Mutations in a minibinder against an EthD domain-containing protein

The target is an EthD domain-containing protein from Pseudomonadota, or possibly one domain of it.

Target sequence: MYKILIFLKRKPGTSVAEFRNYYETTHAKLALQYSQGVDRYLRRYIDVLPNAETGAVTEPEFDVITELWFKDETIYHNTVQYLSSHTMPQAIIDDEERFLDRGKSKIATVEEVEY

Starting design, a 94-residue minibinder: MSKLEKRAEEFLEEKEIEDEEFKKLLLAFAKLLKKYYPDIDIPSDEMAYVFSLGMVFQSHYEKFKKENGEDASIEEAFKKFAEKYEDNINRLKN

The two are predicted to dock like this:
């Protein structure tokens, strides 16, 4: 499996519940239309645990880690190329501006190591 | 309309893509693929790969327009794309 990780932060003034609801009911469906050849599409919502020493819960840097998984290496490379280009379809850009802090988005590839 | 164009149109409808400008670009890409590579015969289960390559072409064409003007030739952009991504296109030539 080849994997892309996408780190997203909610738009200022949006609650976590509003963010999650919009992503799951609207944006994820739209984004999947443009992500053909994806074997798995995962959204991992982050819930920060209290700090073990202070008891404090701090604002997380990201609200969700989205994963795209591919079996086909070439579709994976094309998708990495496309996502790196900053030339998204306008429909995707417009929808992201409704619920994301787009300036905080990060997209990464990963190397997995397991014991 | 070529077989490839028909398959591209059917794929876009199946995936319920509503962005008309994006659909026009992908159909133009399919048309240009057939024009310059007439021996391409894509089975329906390779359309995800064709779509992904078309997404890379969309990015290339947007960059090409920034360098050459909004009315820059999509066909000239395709020719340069095809030179750069020849190996990707060769996958389509089973």
């Amino acid at each position: 499996m080849y994997k892309i990780l996408i780190f997203l932060k909610r738009k200022p003034g949006t609650s976590v519940a509003e963010f999650r609801n919009y992503y799951e009911t609207t944006h994820a469906k739209l984004a999947l239309q443009y992500s053909q050849g994806v074997d798995r599409y995962l959204r991992r919502y982050i819930d920060v645990l209290p700090n073990a020493e202070t008891g404090a819960v701090t604002e997380p840097e990201f609200d969700v880690i989205t994963e795209l998984w591919f079996k086909d290496e070439t579709i994976y490379h094309n998708t990495v190329q496309y996502l790196s280009s900053h030339t998204m379809p306008q429909a995707i850009i417009d929808d992201e501006e409704r619920f994301l802090d787009r300036g905080k988005s990060k997209i990464a590839t990963v190397e997995e190591v397991e014991y | 309309m070529s077989k490839l164009e028909k398959r591209a149109e059917e794929f876009l409808e199946e995936k319920e893509i509503e962005d008309e400008e994006f659909k026009k670009l992908l159909l133009a890409f399919a048309k240009l693929l057939k024009k310059y590579y007439p021996d391409i015969d894509i089975p329906s289960d390779e359309m995800a790969y064709v779509f992904s390559l078309g997404m890379v072409f969309q990015s290339h064409y947007e960059k090409f327009k920034k360098e050459n003007g909004e009315d820059a030739s999509i066909e000239e952009a395709f020719k340069k794309f095809a030179e750069k991504y020849e190996d990707n296109i060769n996958r389509l030539k089973n």

All structures here are predicted, and every statement about binding is computed from their interfaces rather than measured.

Step 1. With M55W, the design is predicted to bind much worse than the starting sequence. M55, in helix 3 of the binder, rests against target Y34, Y82 and P89. Tryptophan keeps the tyrosines and reaches target T79, but gives up P89. Binder D19 gains a hydrogen bond to target Y34, while binder I17, A48 and E62 come away from target Y34, Q36 and T87, respectively. Such scattered losses suggest that the rigid indole cannot take the place of flexible methionine without shifting the surfaces around it. The starting sequence remains the working design.

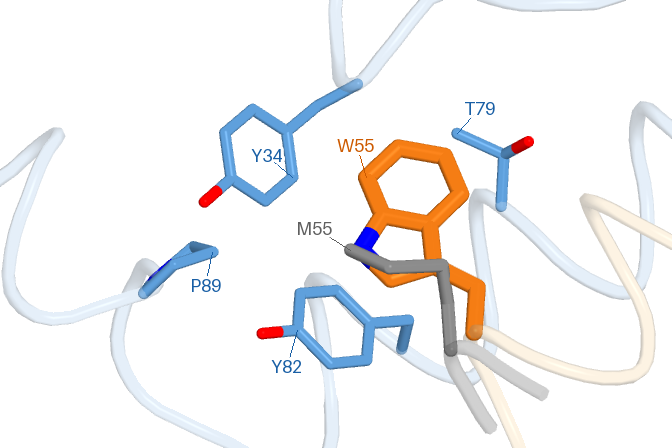
M55W beside target Y34, T79, Y82 and P89, with the old side chain in gray, the new one in orange and target residues in blue. Dashes in these pictures mark polar contacts in a single prediction; the text counts only contacts that most of the models share.

Step 2. A48L and F51M together give a variant that is expected to be a weaker binder. Both sit in binder helix 3. A48 touches target Q36, and the longer leucine extends that contact to G37 and I75. F51 lies against target Y34 and Q36, whereas methionine retains only Q36. Nearby, target D72 loses its salt bridge with binder R91 and takes a hydrogen bond from binder Y49. The missing aromatic contact or the missing salt bridge could outweigh what leucine adds, but the effects of the mutations cannot be separated. Neither is kept.

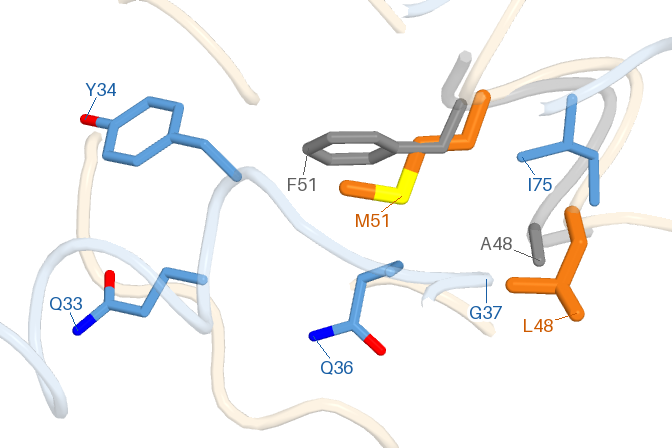
A48L and F51M with target Q33, Y34, Q36, G37 and I75.

Step 3. The pair Q58L and N88L is predicted to make the design bind better. In binder helix 3, Q58 hydrogen-bonds to the backbone of target T87, and its replacement has no consistent partner on the target. Position 88, in helix 4, only grazes target T74 and N78 before and after. Binder Y85 settles against target Q81, but binder M55 leaves target Y34, and binder S59 loses its hydrogen bonds to target S85 and T87. These contacts do not readily explain the gain. Leucine favors helices and may steady the binder, though neither mutation can be credited alone. Both enter the working design.

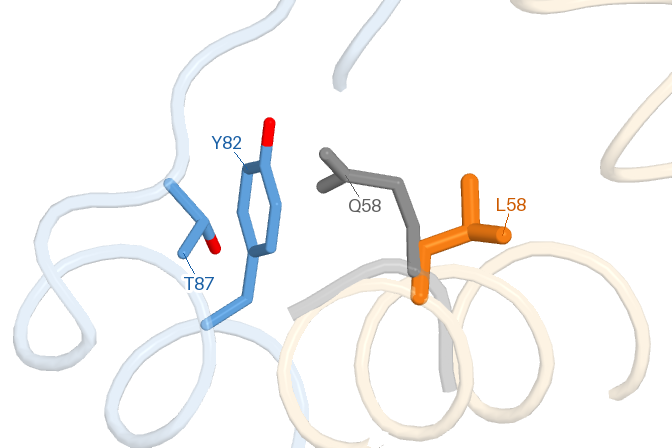
Q58L shown with target Y82 and T87.

Step 4. M55V is expected to yield a weaker binder than the new working design. Valine preserves the contact with target Y82, and the differences appear around the loop after binder helix 1. The backbone hydrogen bonding to target Q33 passes from binder K15 and E16 to E18, and binder D19 replaces I17 against target Y34. This exchange offers no clear cause. Valine is short, branched near the backbone and less suited to a helix, so together with the tryptophan result it suggests that position 55 needs a long, adaptable side chain. Methionine stays.

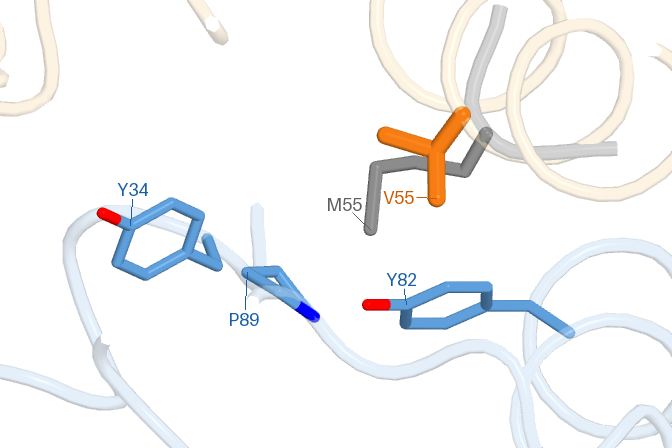
M55V near target Y34, Y82 and P89.

Step 5. After K15R, in binder helix 1, the design is predicted to bind worse. K15 leans on target Q36 and makes a backbone hydrogen bond to target Q33. Arginine does the same and adds a hydrogen bond to Q36. However, binder E16 and I17 lose their hold on target Q33, and binder D19 parts from target A91. A new polar contact must compete with water, and this one may be worth less than the contacts lost along the neighboring loop. The mutation is dropped.

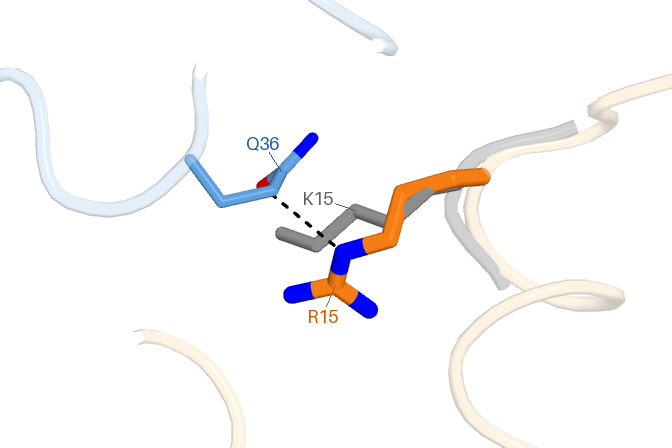
K15R next to target Q36.

Step 6. The F51L variant is expected to be a much weaker binder. Like methionine in step 2, leucine still meets target Q36 but no longer reaches Y34. Binder F11 and K15 also withdraw from target Q36, and binder S52 loses its close fit against target N78. New hydrogen bonds, from binder K15 to the backbone of target S35 and from binder R91 to target T74, do not compensate. Since leucine is also hydrophobic, the likely difference is the flat phenyl ring, which can span target Y34 and Q36. F51 is retained.

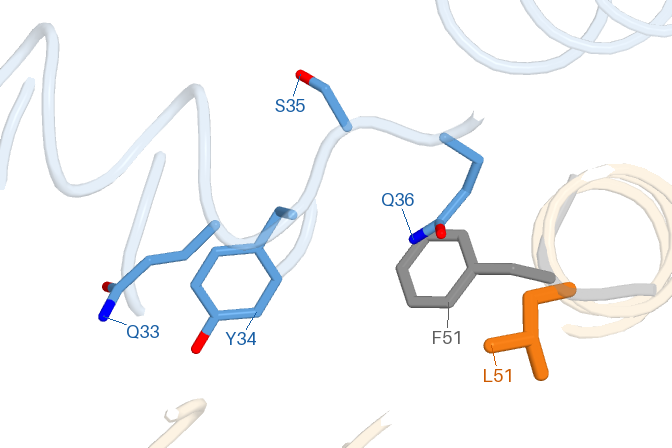
F51L alongside target Q33, Y34, S35 and Q36.

Step 7. Combining Y49N with V56E produces a design predicted to bind far worse. In helix 3 of the working design, Y49 covers target T74 and I75, and V56 fits against target N78 and Q81. The variant cannot be placed reliably on the target, so its contacts are unknown. Asparagine removes a broad side chain from one patch, and glutamate brings a charge to a spot occupied by a small nonpolar group. Either could be responsible, and both are set aside.

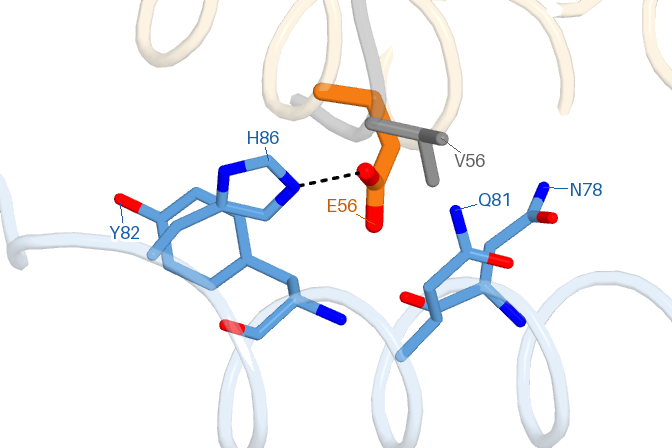
V56E with target N78, Q81, Y82 and H86.

Step 8. With Y49R, the design is expected to be a much stronger binder. Arginine maintains the tyrosine's contacts with target T74 and I75 and also reaches target D72, forming a salt bridge. Its chemistry appears to suit this patch, with a hydrocarbon stem for the threonine and isoleucine and a positive tip for the aspartate. Binder L53 now meets target N78. The binder loop also rearranges: K15, E16 and I17 give up contacts with target Q33, the backbone of E18 hydrogen-bonds to it instead, and D19 hydrogen-bonds to target Y34. Y49R is carried forward with Q58L and N88L.

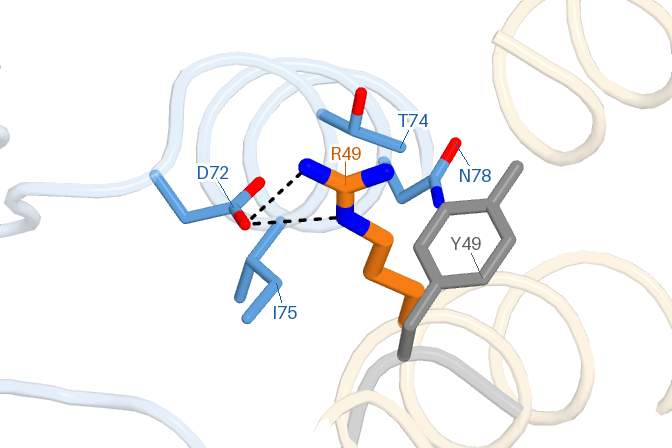
Y49R beside target D72, T74, I75 and N78.

Step 9. E62L and L88A leave the design predicted to bind about as well as before. At binder position 62, in helix 3, leucine sits against target T87 just as glutamate does, suggesting that this contact needs no charge. Shortening binder L88 removes its contact with target Q81 and leaves a faint one with N78. Binder I17 and E18 close in on target Q33 and binder M55 on target Y34, while binder R91 leaves target H77. The effects may be small or may cancel. The working design is unchanged.

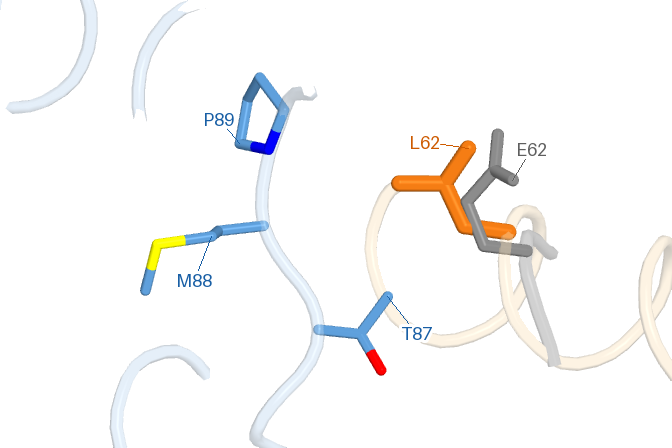
E62L near target T87, M88 and P89.

Step 10. A variant carrying F11N and R49F is predicted to bind much worse. In binder helix 1, F11 rests on target Q36, and asparagine trades that contact for a hydrogen bond. Phenylalanine at position 49 touches only target T74, losing I75 and the salt bridge with D72. The contacts that binder E18, D19 and L53 gain in step 8 also disappear, although binder K15 finds new hydrogen bonds to the target backbone at L32 and S35. Given step 8, removing arginine is a plausible cause, but F11N may contribute. Both are discarded.

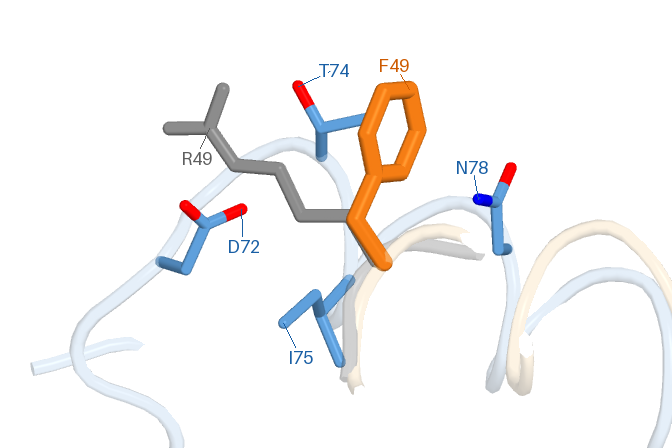
R49F shown with target D72, T74, I75 and N78.

Step 11. I42V is expected to make the binder neither stronger nor weaker. This binder loop position has no lasting contact with the target as either residue, and the only addition elsewhere is binder E18 lying against target Q33. Trimming a carbon away from the interface seems to matter little. The working design keeps I42.

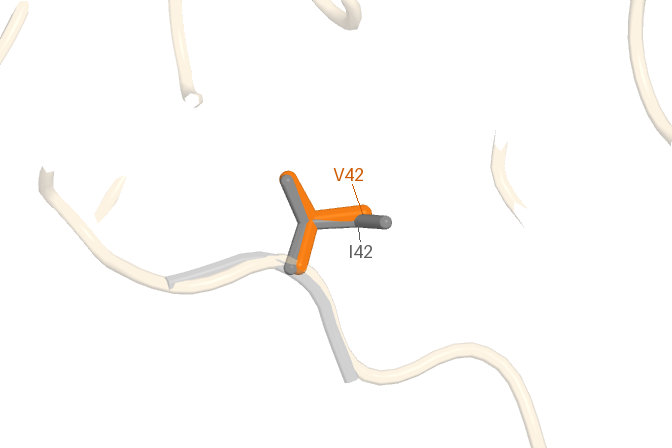
I42V, with no target residue close enough to be drawn.

Step 12. On introducing I17N, the design is expected to be a far weaker binder. I17, in the loop between binder helices 1 and 2, only brushes target Q33 and Q36. Asparagine makes no persistent target contact, and the binder adopts a different pose. Such light contacts hardly account for so large a loss. One inference is that the hydrophobic side chain helps position the loop, including E18 and D19, in a way that a polar amide cannot. Isoleucine remains.

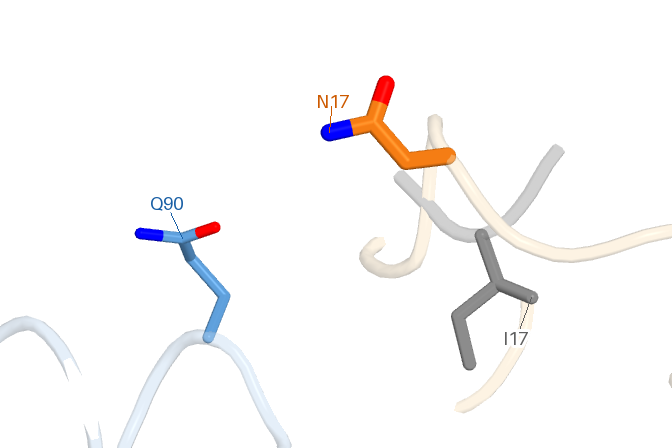
I17N with target Q90, the old binder laid onto the new pose.

Step 13. The A48G variant is predicted to bind about the same as the working design. Alanine and glycine both make marginal contact with target Q36, G37 and I75. Elsewhere, binder F51 gains target S35, binder S59 touches target Y82 and hydrogen-bonds to T87, and binder M55 loses target P89. The methyl group at position 48 apparently contributes little in this arrangement, and the mutation is not adopted.

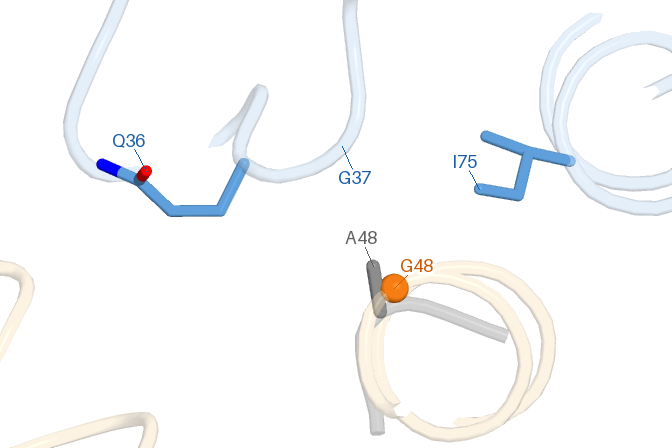
A48G next to target Q36, G37 and I75.

Step 14. With I17L and L88E, the design is expected to be a binder of similar strength. Leucine in the binder loop lies more fully against target Q33 and reaches Y34. Glutamate in helix 4 exchanges the contact with target Q81 for a hydrogen bond to target H77. Other gains, including binder F22 against target P89, come with losses: binder F11 and K15 leave target Q36, and binder F51 leaves target Y34. Set beside I17N, this fits a need for hydrophobic character at position 17, although L88E could mask an effect. Neither mutation is carried forward.

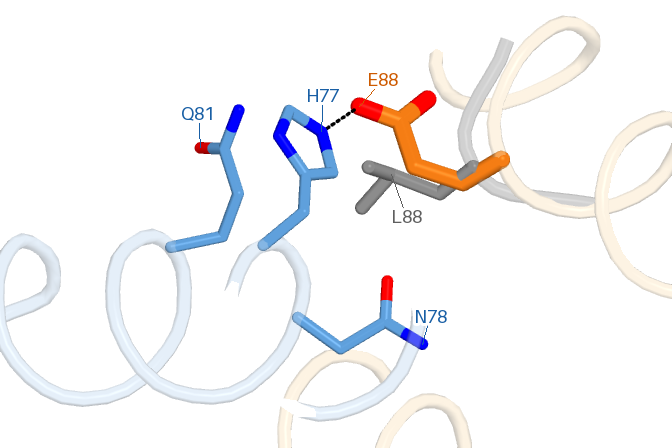
L88E beside target H77, N78 and Q81.

Step 15. E16A paired with F51W gives a design predicted to bind worse. Binder loop position 16 only skims target Q33 as either residue. Tryptophan at position 51 keeps target Y34 and Q36 and adds Q33, which binder I17 and E18 also approach, while binder M55 slips off target P89. The broader contact thus brings no predicted benefit. The larger ring may displace its neighbors, though a cost from removing the glutamate cannot be excluded. The working design keeps E16 and F51.

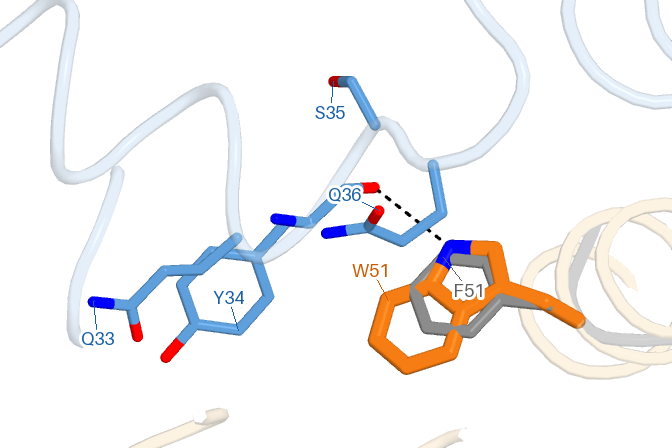
F51W with target Q33, Y34, S35 and Q36.

Step 16. R49H and S52Y together are expected to make a much weaker binder. In helix 3 of the working design, R49 pairs with target D72, and S52 tucks against target I75 and N78 while hydrogen-bonding to N78. No dependable bound arrangement emerges for the variant. Histidine is shorter than arginine and mostly uncharged at neutral pH, so it probably cannot sustain the salt bridge, and tyrosine may be too bulky for the space that serine occupies. Their shares of the loss are unknown, and neither is kept.

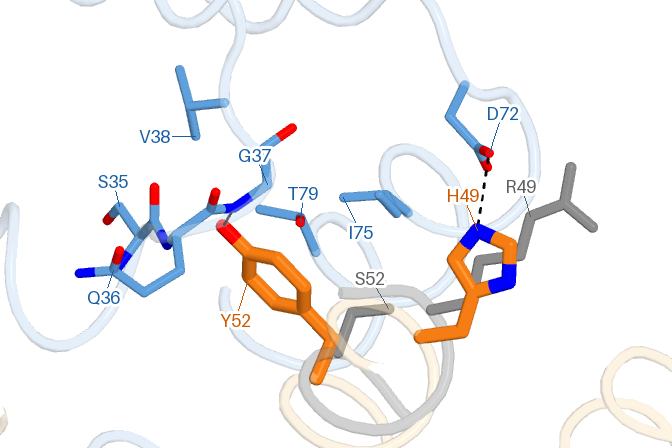
S52Y and R49H among target residues including Q36, G37, D72, I75 and T79.

Step 17. With D19T, the design is predicted to bind worse. D19, in the binder loop, lies against target Y34 and hydrogen-bonds to it, whereas threonine makes only glancing contact. Binder M55 gains target Y34, and binder S59 gains target Y82 and a hydrogen bond to the backbone of T87, without making up the difference. A carboxylate is a good acceptor for a tyrosine hydroxyl, which may explain the preference for aspartate. D19 stays.

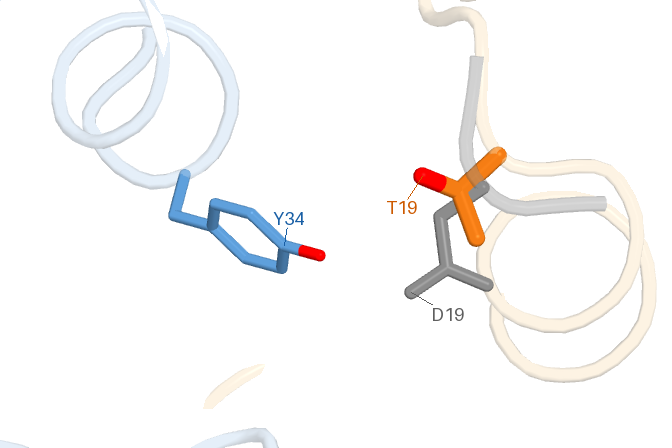
D19T near target Y34.

The best design of the series is the working design from step 8, which carries Y49R, Q58L and N88L. Its interface is modelled with confidence, and it is predicted to bind far better than the starting design.

Final sequence: MSKLEKRAEEFLEEKEIEDEEFKKLLLAFAKLLKKYYPDIDIPSDEMARVFSLGMVFLSHYEKFKKENGEDASIEEAFKKFAEKYEDLINRLKN

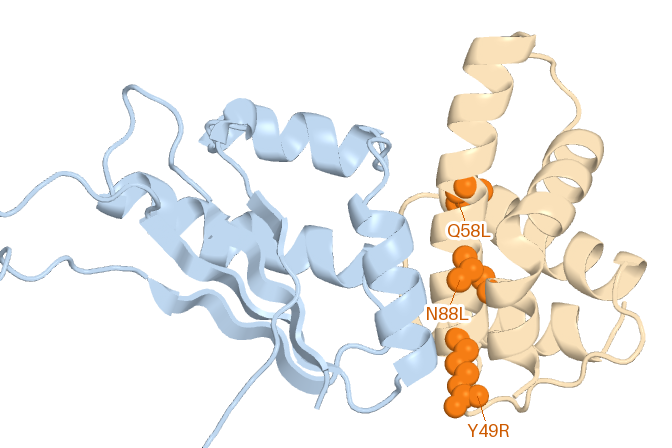
The whole final complex, with the target in pale blue, the binder in pale orange and the side chains that differ from the start as orange spheres.

Against this target, the predictions favor an interface carried mainly by binder helix 3. The clearest preference is for arginine at position 49, long enough to lie across target T74 and I75 and charged to pair with D72. Phenylalanine is favored at 51, against target Y34 and Q36, and flexible methionine at 55, against target Y82 and P89. A small hydrogen-bonding serine at 52 and a compact nonpolar valine at 56 flank target N78, although their replacements are tested only in pairs. In the binder loop, the predictions favor a hydrophobic residue at 17 and an aspartate at 19 to bond with target Y34, while F11 and K15 of helix 1 cover target Q36. Leucines at binder positions 58 and 88 help as a pair, and positions 42, 48, 62 and 88 accept some substitutions with little predicted change.

The predictions argue against leucine at binder position 51, tryptophan or valine at 55, asparagine at 17, threonine at 19 and arginine at 15. They also disfavor the combinations that remove the charge at 49, enlarge 51 or 52, or place an acid at 56. Added bulk or an extra hydrogen bond does not by itself improve predicted binding, and the favored side chains appear to be those that match their patch of the target in shape and charge.